The binder, an antibody Fv, covered a surface of a bacterial rubredoxin-like domain-containing protein where leucine-rich strands met a loop bearing lysines and a cysteine. All structures and binding effects described here were predicted by computation, and none was measured.

Target sequence: MKNYQCSKCGTALQSDKTPSAFNCPKGGHHQWTDLGEVGPNNYQCKKCGLLLKSKNTPSAFNCPSGGHHQWTKL

Starting design: VH: EVQLVQSGAEVKKPGSSVKVSCKASGGTFRNHFISWVRQAPGQGLEWMGVIYLLADFINYAQKFQGRVTITADESTSTAYMELSSLRSEDTAVYYCARRGFGGFYFASWGQGTLVTVSS VL: NFMLTQPHSVSESPGKTVTISCTRSSGDISSNYVQWYQQRPGSAPTTVIYENNKRPSGVPDRFSGSIDSSSNSASLTISGLKTEDEADYYCQSYDFDTVAAVFGGGTKLTVL

Computed backbone of the complex, before any changes:
């Protein structure tokens, strides 16, 4: 079970597989990023505001607000 | 764009409870941060708490801890705020407000629900 | 935990420029994004500035936001002031530790 986020629209979900690319609200296809394994710890990105339950610090790649995520553990 | 529609005005007696609803349309509900913000007559905005279903996250302002309960029903895309042990000082307009991604601002606000607490 | 302090009221003439301050009590103003909301009587707030200095679509460019680290404050500047700008204005910042919004006390703008 992994956390995914679309780098275009910011939509996040948990899935065992790369989610469907269809019907991005920003138009066209989603651009999914695997942010790492679901786990018990709360992390929040100081840029895009996404909050995740993650095993480890999530991947920094492809923040929807541009560049890299800036994760803070809650 | 996401729209938030709240339940109607309520008149309550001291010591009772009120439950206000906030129905969201648009977007994916579990990705919304739904906050509750109140405003007493002639006063400023006061944040009460937040719910975020994707991470099963709920938090309350310390002032309301123990009196406020925020819930959500994903199947109806509706958030609820219940405030118990009402006092006259709880007379206010209660807003729900949504934060999405790409900023830490309330992009959408409900129309507000007036709750009047009078004896 | 921090507070945001705004002047209670400001006034200025049409066509002029007004600046509304928002001072943070502890920690750096630059640590968290600052938002500004306009609220007309009887209405819900609407966003005029987000992420310190960005405008949502439809907000005129005479609204601008800025941060000043030396005074530990944010500012909303409205140039070319119009009578329709008469409203209450709130700054808001975000407390990452509690996932909470922190509002300033609000400023009543009167356009004379």
């Amino acid at each position: 079970m992994k956390n995914y986020q679309c780098s275009k629209c910011g939509t996040a979900l948990q899935s065992d597989k790369t989610p469907s690319a269809f019907n991005c609200p920003k138009g066209g296809h989603h651009q999914w990023t695997d942010l790492g394994e679901v786990g018990p710890n709360n992390y929040q990105c100081k840029k895009c505001g996404l909050l995740l339950k993650s095993k480890n610090t999530p991947s920094a790649f492809n923040c929807p607000s541009g560049g890299h995520h800036q994760w803070t553990k809650l | 764009e996401v729209q938030l529609v709240q339940s109607g005005a309520e008149v309550k007696k001291p010591g009772s409870s009120v439950k206000v609803s906030c129905k969201a349309s648009g977007g994916t509900f579990r990705n919304h941060f739904i906050s509750w913000v109140r405003q007493a007559p002639g006063q400023g905005l006061e944040w009460m708490g937040v719910i975020y279903l994707l991470a099963d996250f709920i938090n309350y302002a310390q002032k309301f801890q123990g009196r406020v309960t925020i819930t959500a029903d994903e199947s109806t895309s509706t958030a609820y705020m219940e405030l118990s042990s009402l006092r006259s000082e709880d007379t206010a307009v209660y807003y729900c407000a949504r934060r999405g991604f790409g900023g830490f601002y309330f992009a959408s606000w409900g129309q507000g629900t007036l709750v009047t607490v009078s004896s | 935990n921090f507070m945001l302090t705004q002047p209670h009221s400001v006034s200025e003439s049409p066509g002029k420029t007004v600046t509304i301050s928002c001072t943070r009590s502890s920690g750096d103003i630059s640590s968290n994004y600052v938002q500004w909301y306009q609220q007309r009587p009887g209405s819900a707030p609407t966003t005029v500035i987000y992420e310190n200095n960005k405008r949502p679509s439809g907000v005129p460019d005479r609204f601008s936001g800025s941060i000043d680290s030396s005074s530990n404050s944010a500012s909303l500047t409205i140039s070319g002031l119009k009578t329709e700008d008469e409203a209450d204005y709130y700054c808001q910042s975000y407390d990452f530790d509690t996932v909470a919004a922190v509002f300033g006390g609000g400023t009543k703008l009167t356009v004379l």

Binder residues carry the prefix H: (heavy chain) or L: (light chain) and were numbered sequentially along each chain; unprefixed residues belong to the target. Initially, CDR-H1 and CDR-H2 lay over Ala12 and Leu51, CDR-H3 followed the stretch from Lys46 to Leu50, and CDR-L3 reached Gln44. Each mutant was built on and compared with the reference, the best design up to that point.

The first mutant, H:p.Leu54Phe, replaced a CDR-H2 leucine that rested on Ala12. Predicted binding was stronger, and this mutant became the reference. The phenylalanine kept Ala12 and also reached Leu13, Gln14, Leu50 and Leu52, suggesting that its ring covered a largely nonpolar patch too broad for leucine.

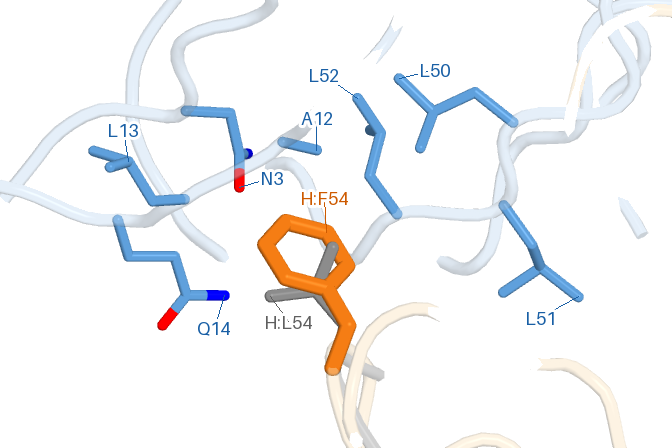
H:p.Leu54Phe is shown with the old side chain in gray, the new in orange, and target residues including Ala12, Leu50 and Leu52 in blue. Each close-up shows one of several predicted models, with close polar atoms joined by dashes; some don't hold up in repeat predictions, and the text doesn't count them.

In H:p.Phe54Met/L:p.Phe96Tyr, that ring was exchanged along with a CDR-L3 phenylalanine lying against Gln44 and Lys46. Predicted affinity decreased sharply. H:Met54 missed Leu50 and Leu52, while both L:Tyr96 and the neighboring L:Tyr94 lost Gln44. Uncovering the leucines probably contributed, although the edits were not separated here.

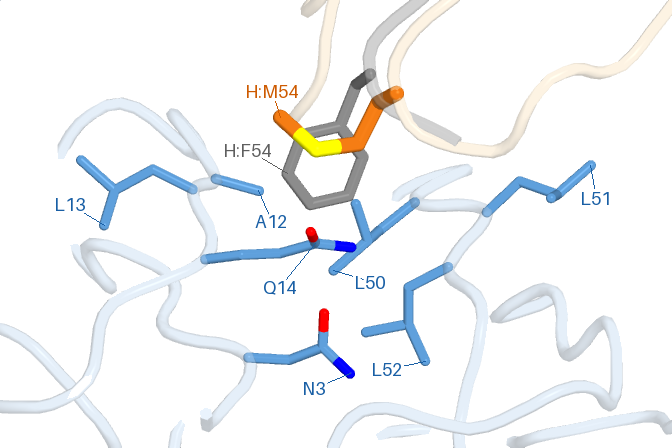
H:p.Phe54Met is shown with target Ala12, Leu13, Gln14, Leu50 and Leu52.

The mutant H:p.Asp56Gln/H:p.Gly102Leu/H:p.Gly103Asp/L:p.Phe96Tyr altered an aspartate grazing Lys53, two glycines brushing Lys47 and Cys48, and the same CDR-L3 ring. It was predicted to destabilize the complex greatly. H:Leu102 reached Pro64, but H:Gln56 and H:Asp103 found no lasting partner, and CDR-L3 again released Gln44. Added bulk and charge may have fitted poorly beside the Cys48 loop.

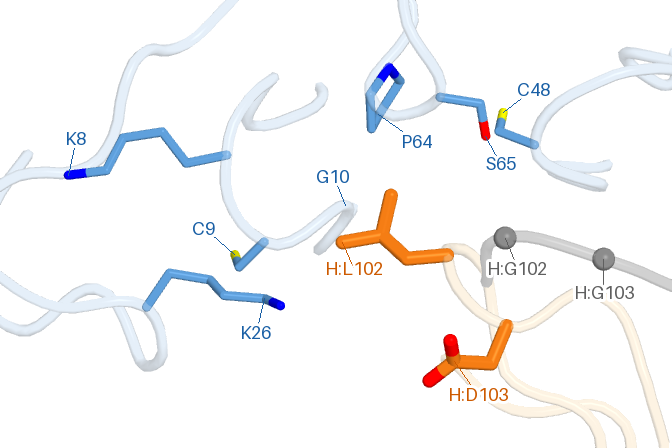
H:p.Gly102Leu/H:p.Gly103Asp is shown with target Cys48, Pro64 and Ser65.

H:p.Phe33Tyr/L:p.Phe96Val changed one ring that touched Leu51 and another that touched Gln44 and Lys46. The pair was predicted to impair binding. H:Tyr33 hydrogen-bonded to the Gly49 and Leu51 backbone, and the L:Val96 backbone to Gln44, but L:Tyr94 left Gln44 and H:Arg99 no longer lay against Gly49. The new bonds apparently did not repay the lost packing.

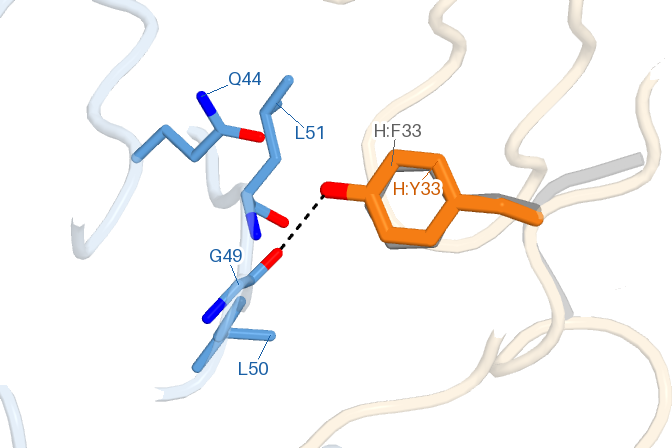
H:p.Phe33Tyr is shown with target Gln44, Gly49, Leu50 and Leu51.

H:p.Asn31Met/L:p.Asn32Asp replaced an asparagine that by now only skimmed Thr11 and Ala12, and another with no persistent contact. Predicted affinity increased, and both edits entered the reference. H:Met31 settled on Ala12, whereas L:Asp32 stayed free. Elsewhere, H:Tyr52 bonded to the Leu51 backbone, H:Ala55 reached Leu52, and H:Arg99 replaced L:Tyr94 as a partner of Gln44. Either better packing or longer-range attraction between the aspartate and target lysines could have been responsible.

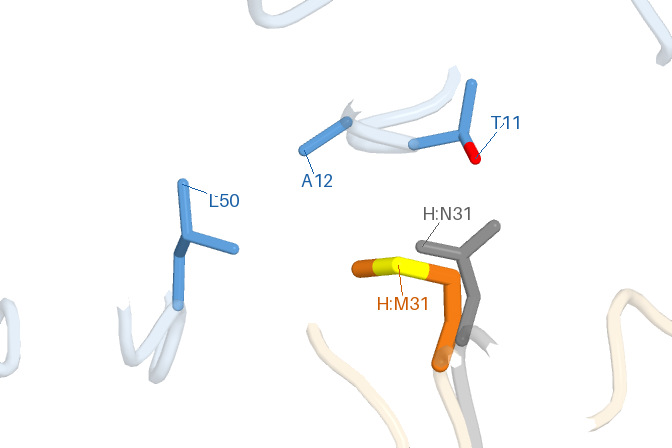
H:p.Asn31Met is shown with target Thr11, Ala12 and Leu50.

In CDR-H3, H:p.Phe101Gln/H:p.Gly102Pro removed a ring lying on Gly10 and Thr11 and a glycine that shared a backbone hydrogen bond with Cys48. Predicted binding was essentially unchanged, and the reference was retained. Both new residues made only glancing contact around Cys48, while L:Tyr94 regained its bond to Gln44, perhaps offsetting the losses.

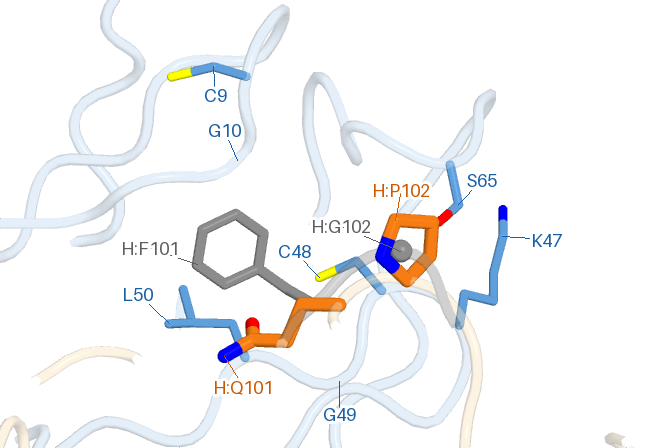
H:p.Phe101Gln/H:p.Gly102Pro is shown with target Gly10, Cys48, Gly49 and Leu50.

That pair recurred in H:p.Met31Asn/H:p.Phe33Thr/H:p.Phe101Gln/H:p.Gly102Pro, which also replaced the methionine on Ala12 and the CDR-H1 ring on Leu51. This combination was predicted to stabilize the complex and became the reference. The restored H:Asn31 lay against Thr11 and Ala12 and bonded to the Ala12 backbone, H:Gln101 bonded to the Gly10 backbone, and H:Pro102 rested on Cys48. H:Thr33 had no steady contact, but H:Tyr52 moved its hydrogen bond to Gln44, H:Arg99 traded Gln44 for the Cys48 backbone, and H:Phe57 reached Asn42. The smaller threonine may have let the loops settle differently, though no mutant isolated it.

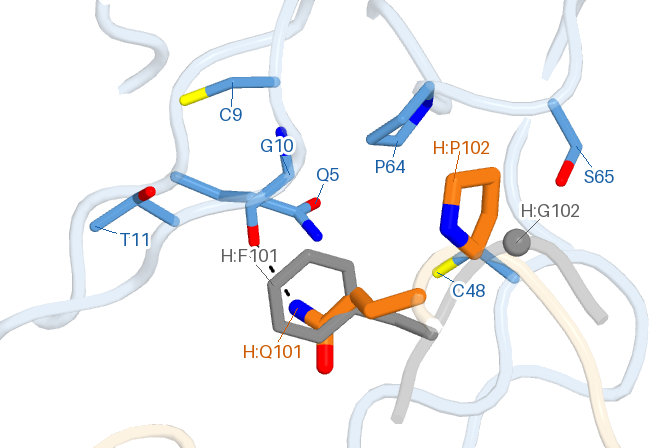
H:p.Phe101Gln/H:p.Gly102Pro is shown with target Gly10, Thr11, Cys48 and Pro64.

H:p.Tyr52Phe took the hydroxyl from a tyrosine that bonded to Gln44 and leaned on Leu51. The edit was predicted to be tolerated, with no gain, and was not kept. The ring still covered Leu51, implying that the hydrogen bond added little.

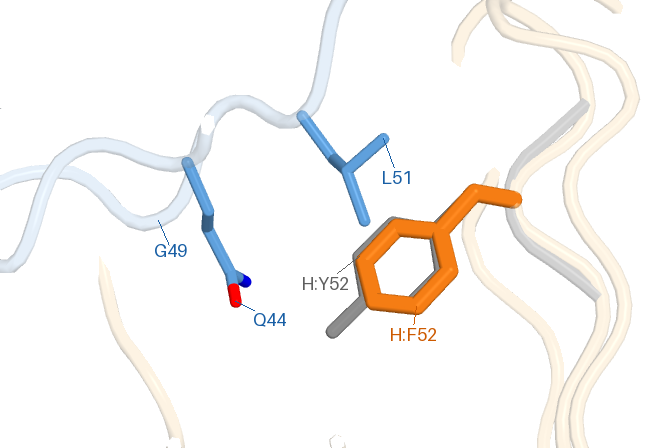
H:p.Tyr52Phe is shown with target Gln44, Gly49 and Leu51.

L:p.Phe96Leu substituted an aliphatic side chain for the ring on Gln44 and Lys46. Predicted affinity stayed about level, leaving the reference in place. Leucine preserved both contacts and added Thr72, so aromaticity seemed unnecessary here.

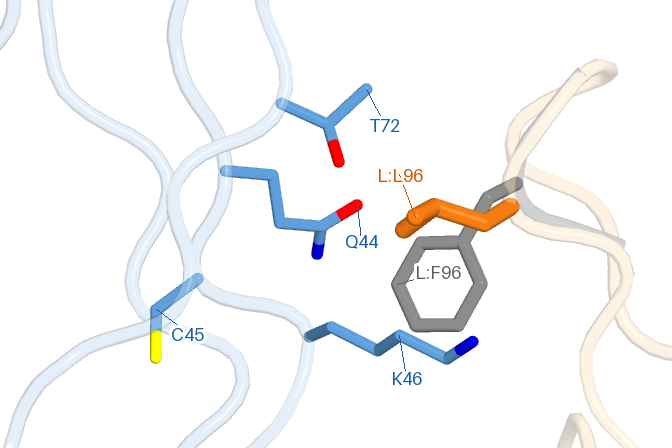
L:p.Phe96Leu is shown with target Gln44, Cys45, Lys46 and Thr72.

With H:p.Asn31Ile/H:p.Phe57Leu, the asparagine on Thr11 and Ala12 and the ring spanning Asn42 and Leu51 were both replaced. Predicted binding was weaker. H:Ile31 retained only packing against Ala12, and H:Leu57 only Leu51. The bonds from H:Arg99 to Cys48 and from L:Tyr94 to Gln44 also disappeared. These losses probably outweighed a new salt bridge between L:Asp32 and Lys46 and a contact between H:Pro102 and Pro64.

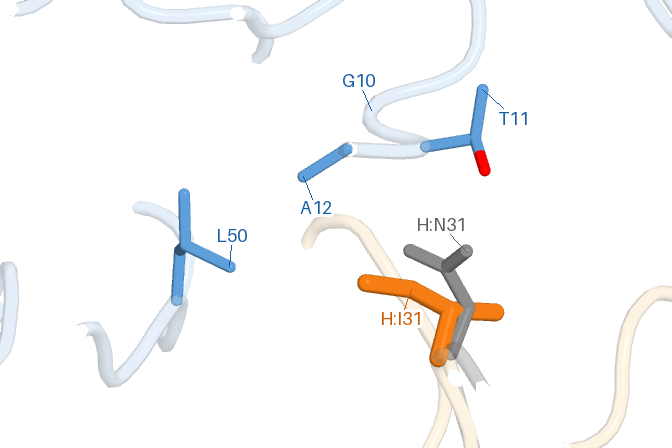
H:p.Asn31Ile is shown with target Gly10, Thr11, Ala12 and Leu50.

H:p.Tyr52Ile/H:p.Gln101Phe/H:p.Gly103Arg/L:p.Tyr33Pro changed heavy-chain residues hydrogen-bonded to Gln44, Gly10 and Cys48, respectively, and a light-chain tyrosine grazing Lys47. Together the edits were predicted to be damaging. H:Ile52 held Leu51 and H:Phe101 met Gly10 and Leu50, but H:Arg103 scarcely reached Cys48, L:Pro33 had no stable contact, and H:Arg99 lost its Cys48 bond. Nonpolar contact appeared a poor substitute for bonds to the target backbone.

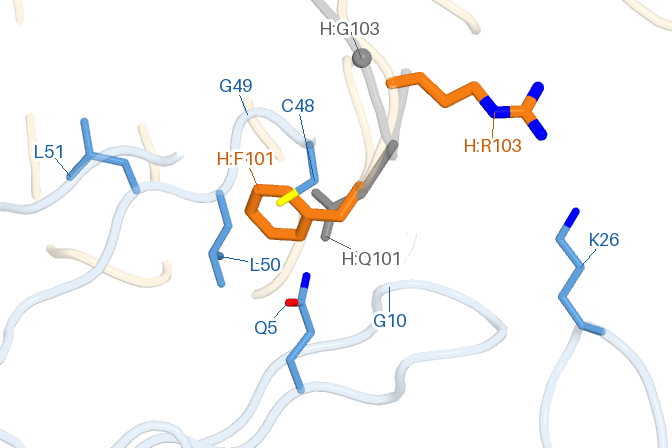
H:p.Gln101Phe/H:p.Gly103Arg is shown with target Gly10, Cys48 and Leu50.

In H:p.Arg99Val/H:p.Gln101Ser/H:p.Phe104Thr/L:p.Phe96Asn, the original arginine had bonded to the Cys48 and Gly49 backbone and the glutamine to Gly10, while the two rings together covered Gln44, Lys46, Lys47 and Gly49. A large decrease in predicted affinity followed. The replacements touched the target faintly at most, L:Tyr94 lost Gln44, and the Fv shifted position. The shorter side chains probably could not anchor the loop, although their individual shares remained unresolved.

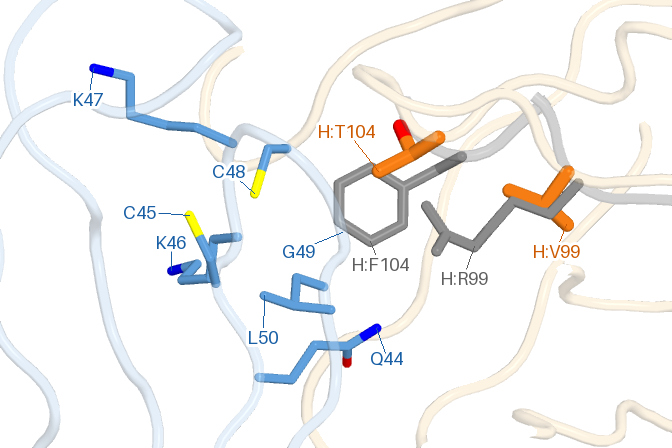
H:p.Arg99Val/H:p.Phe104Thr is shown with the target segment from Gln44 to Leu50.

The mutant L:p.Tyr33Asn/L:p.Phe96Tyr altered the tyrosine at the edge of Lys47 and the ring on Gln44 and Lys46. Its predicted effect was about neutral, and it was not adopted. L:Asn33 made no lasting contact, L:Tyr96 lay on Lys46 and bonded to its backbone, and H:Phe104 exchanged Lys47 for Gln44. This tolerance suggested that the earlier mutants containing L:Tyr96 had suffered mainly from their heavy-chain edits, though the background differed.

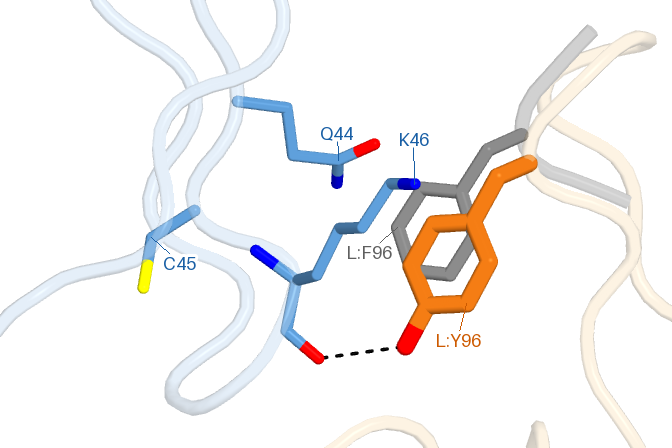
L:p.Phe96Tyr is shown with target Gln44, Cys45 and Lys46.

H:p.Phe57Lys placed a flexible, charged side chain where a ring had covered Asn42 and Leu51. This single edit was predicted to impair binding. Lysine touched the same residues, so its own contacts did not explain the result. A charge beside Leu51 may have been unfavorable, and H:Arg99 also lost its Cys48 bond.

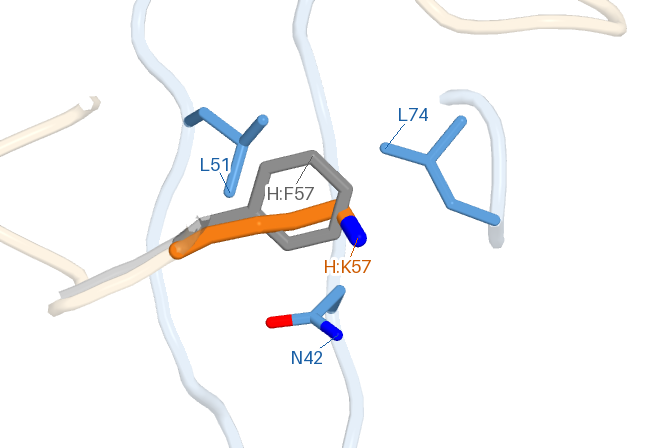
H:p.Phe57Lys is shown with target Asn42, Leu51 and Leu74.

L:p.Tyr94Ser shortened a residue that both lay against Gln44 and hydrogen-bonded to it. The edit was predicted to be tolerated, and the reference stood. Serine had no steady contact, but H:Phe57 reached Leu74, L:Phe96 reached Cys45, and the L:Ser31 backbone bonded to Lys46, possibly compensating.

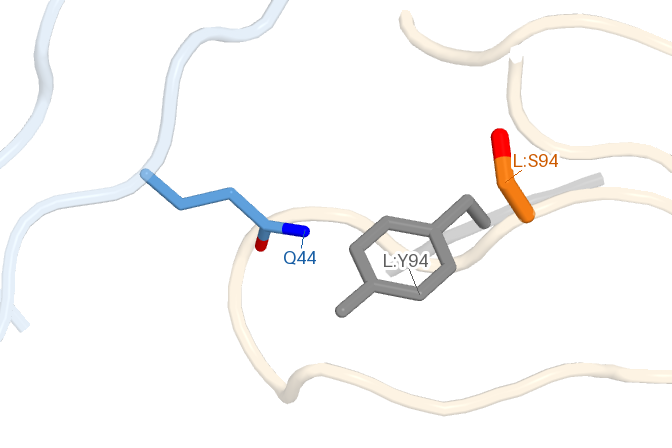
L:p.Tyr94Ser is shown with target Gln44.

The best design overall was thus the seventh mutant, which differed from the start by H:p.Phe33Thr/H:p.Leu54Phe/H:p.Phe101Gln/H:p.Gly102Pro/L:p.Asn32Asp. Its predicted binding was far stronger than that of the starting design, and its interface was modelled with confidence.

Final design: VH: EVQLVQSGAEVKKPGSSVKVSCKASGGTFRNHTISWVRQAPGQGLEWMGVIYLFADFINYAQKFQGRVTITADESTSTAYMELSSLRSEDTAVYYCARRGQPGFYFASWGQGTLVTVSS VL: NFMLTQPHSVSESPGKTVTISCTRSSGDISSDYVQWYQQRPGSAPTTVIYENNKRPSGVPDRFSGSIDSSSNSASLTISGLKTEDEADYYCQSYDFDTVAAVFGGGTKLTVL

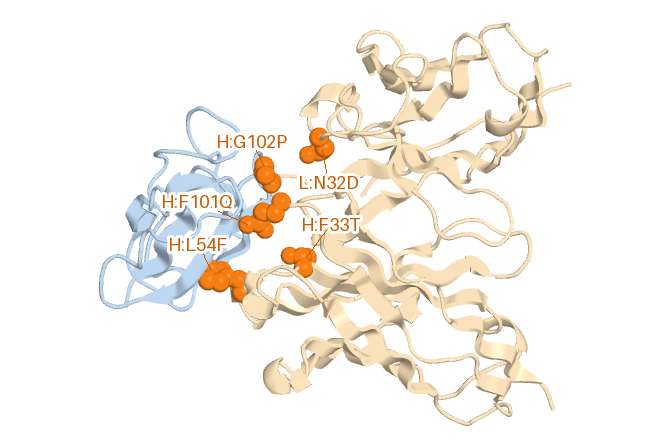
The whole final complex is shown with the target in pale blue, the binder in pale orange, and side chains that differ from the start as orange spheres.

On the target strands, the predictions favored aromatic cover: H:Phe54 across Ala12, Leu13, Gln14, Leu50 and Leu52, and H:Phe57 over Asn42 and Leu51, each supported by a single edit, with either H:Tyr52 or H:Phe52 beside Leu51. They also favored hydrogen bonds to exposed target backbone, from H:Asn31 to Ala12, H:Gln101 to Gly10, H:Gly103 to Cys48, and H:Arg99 to Cys48 and Gly49. These were accompanied by a small H:Thr33, by H:Pro102 on Cys48 and by H:Phe104 against the lysine loop, although the evidence for this second group came from combined edits.

The Gln44 edge was more permissive, accepting leucine or tyrosine for L:Phe96 and serine for L:Tyr94. The changes to avoid, according to the predictions, were replacing the CDR-H2 rings with aliphatic or charged side chains, crowding the Cys48 loop with bulk or charge, and shortening the CDR-H3 side chains that held it.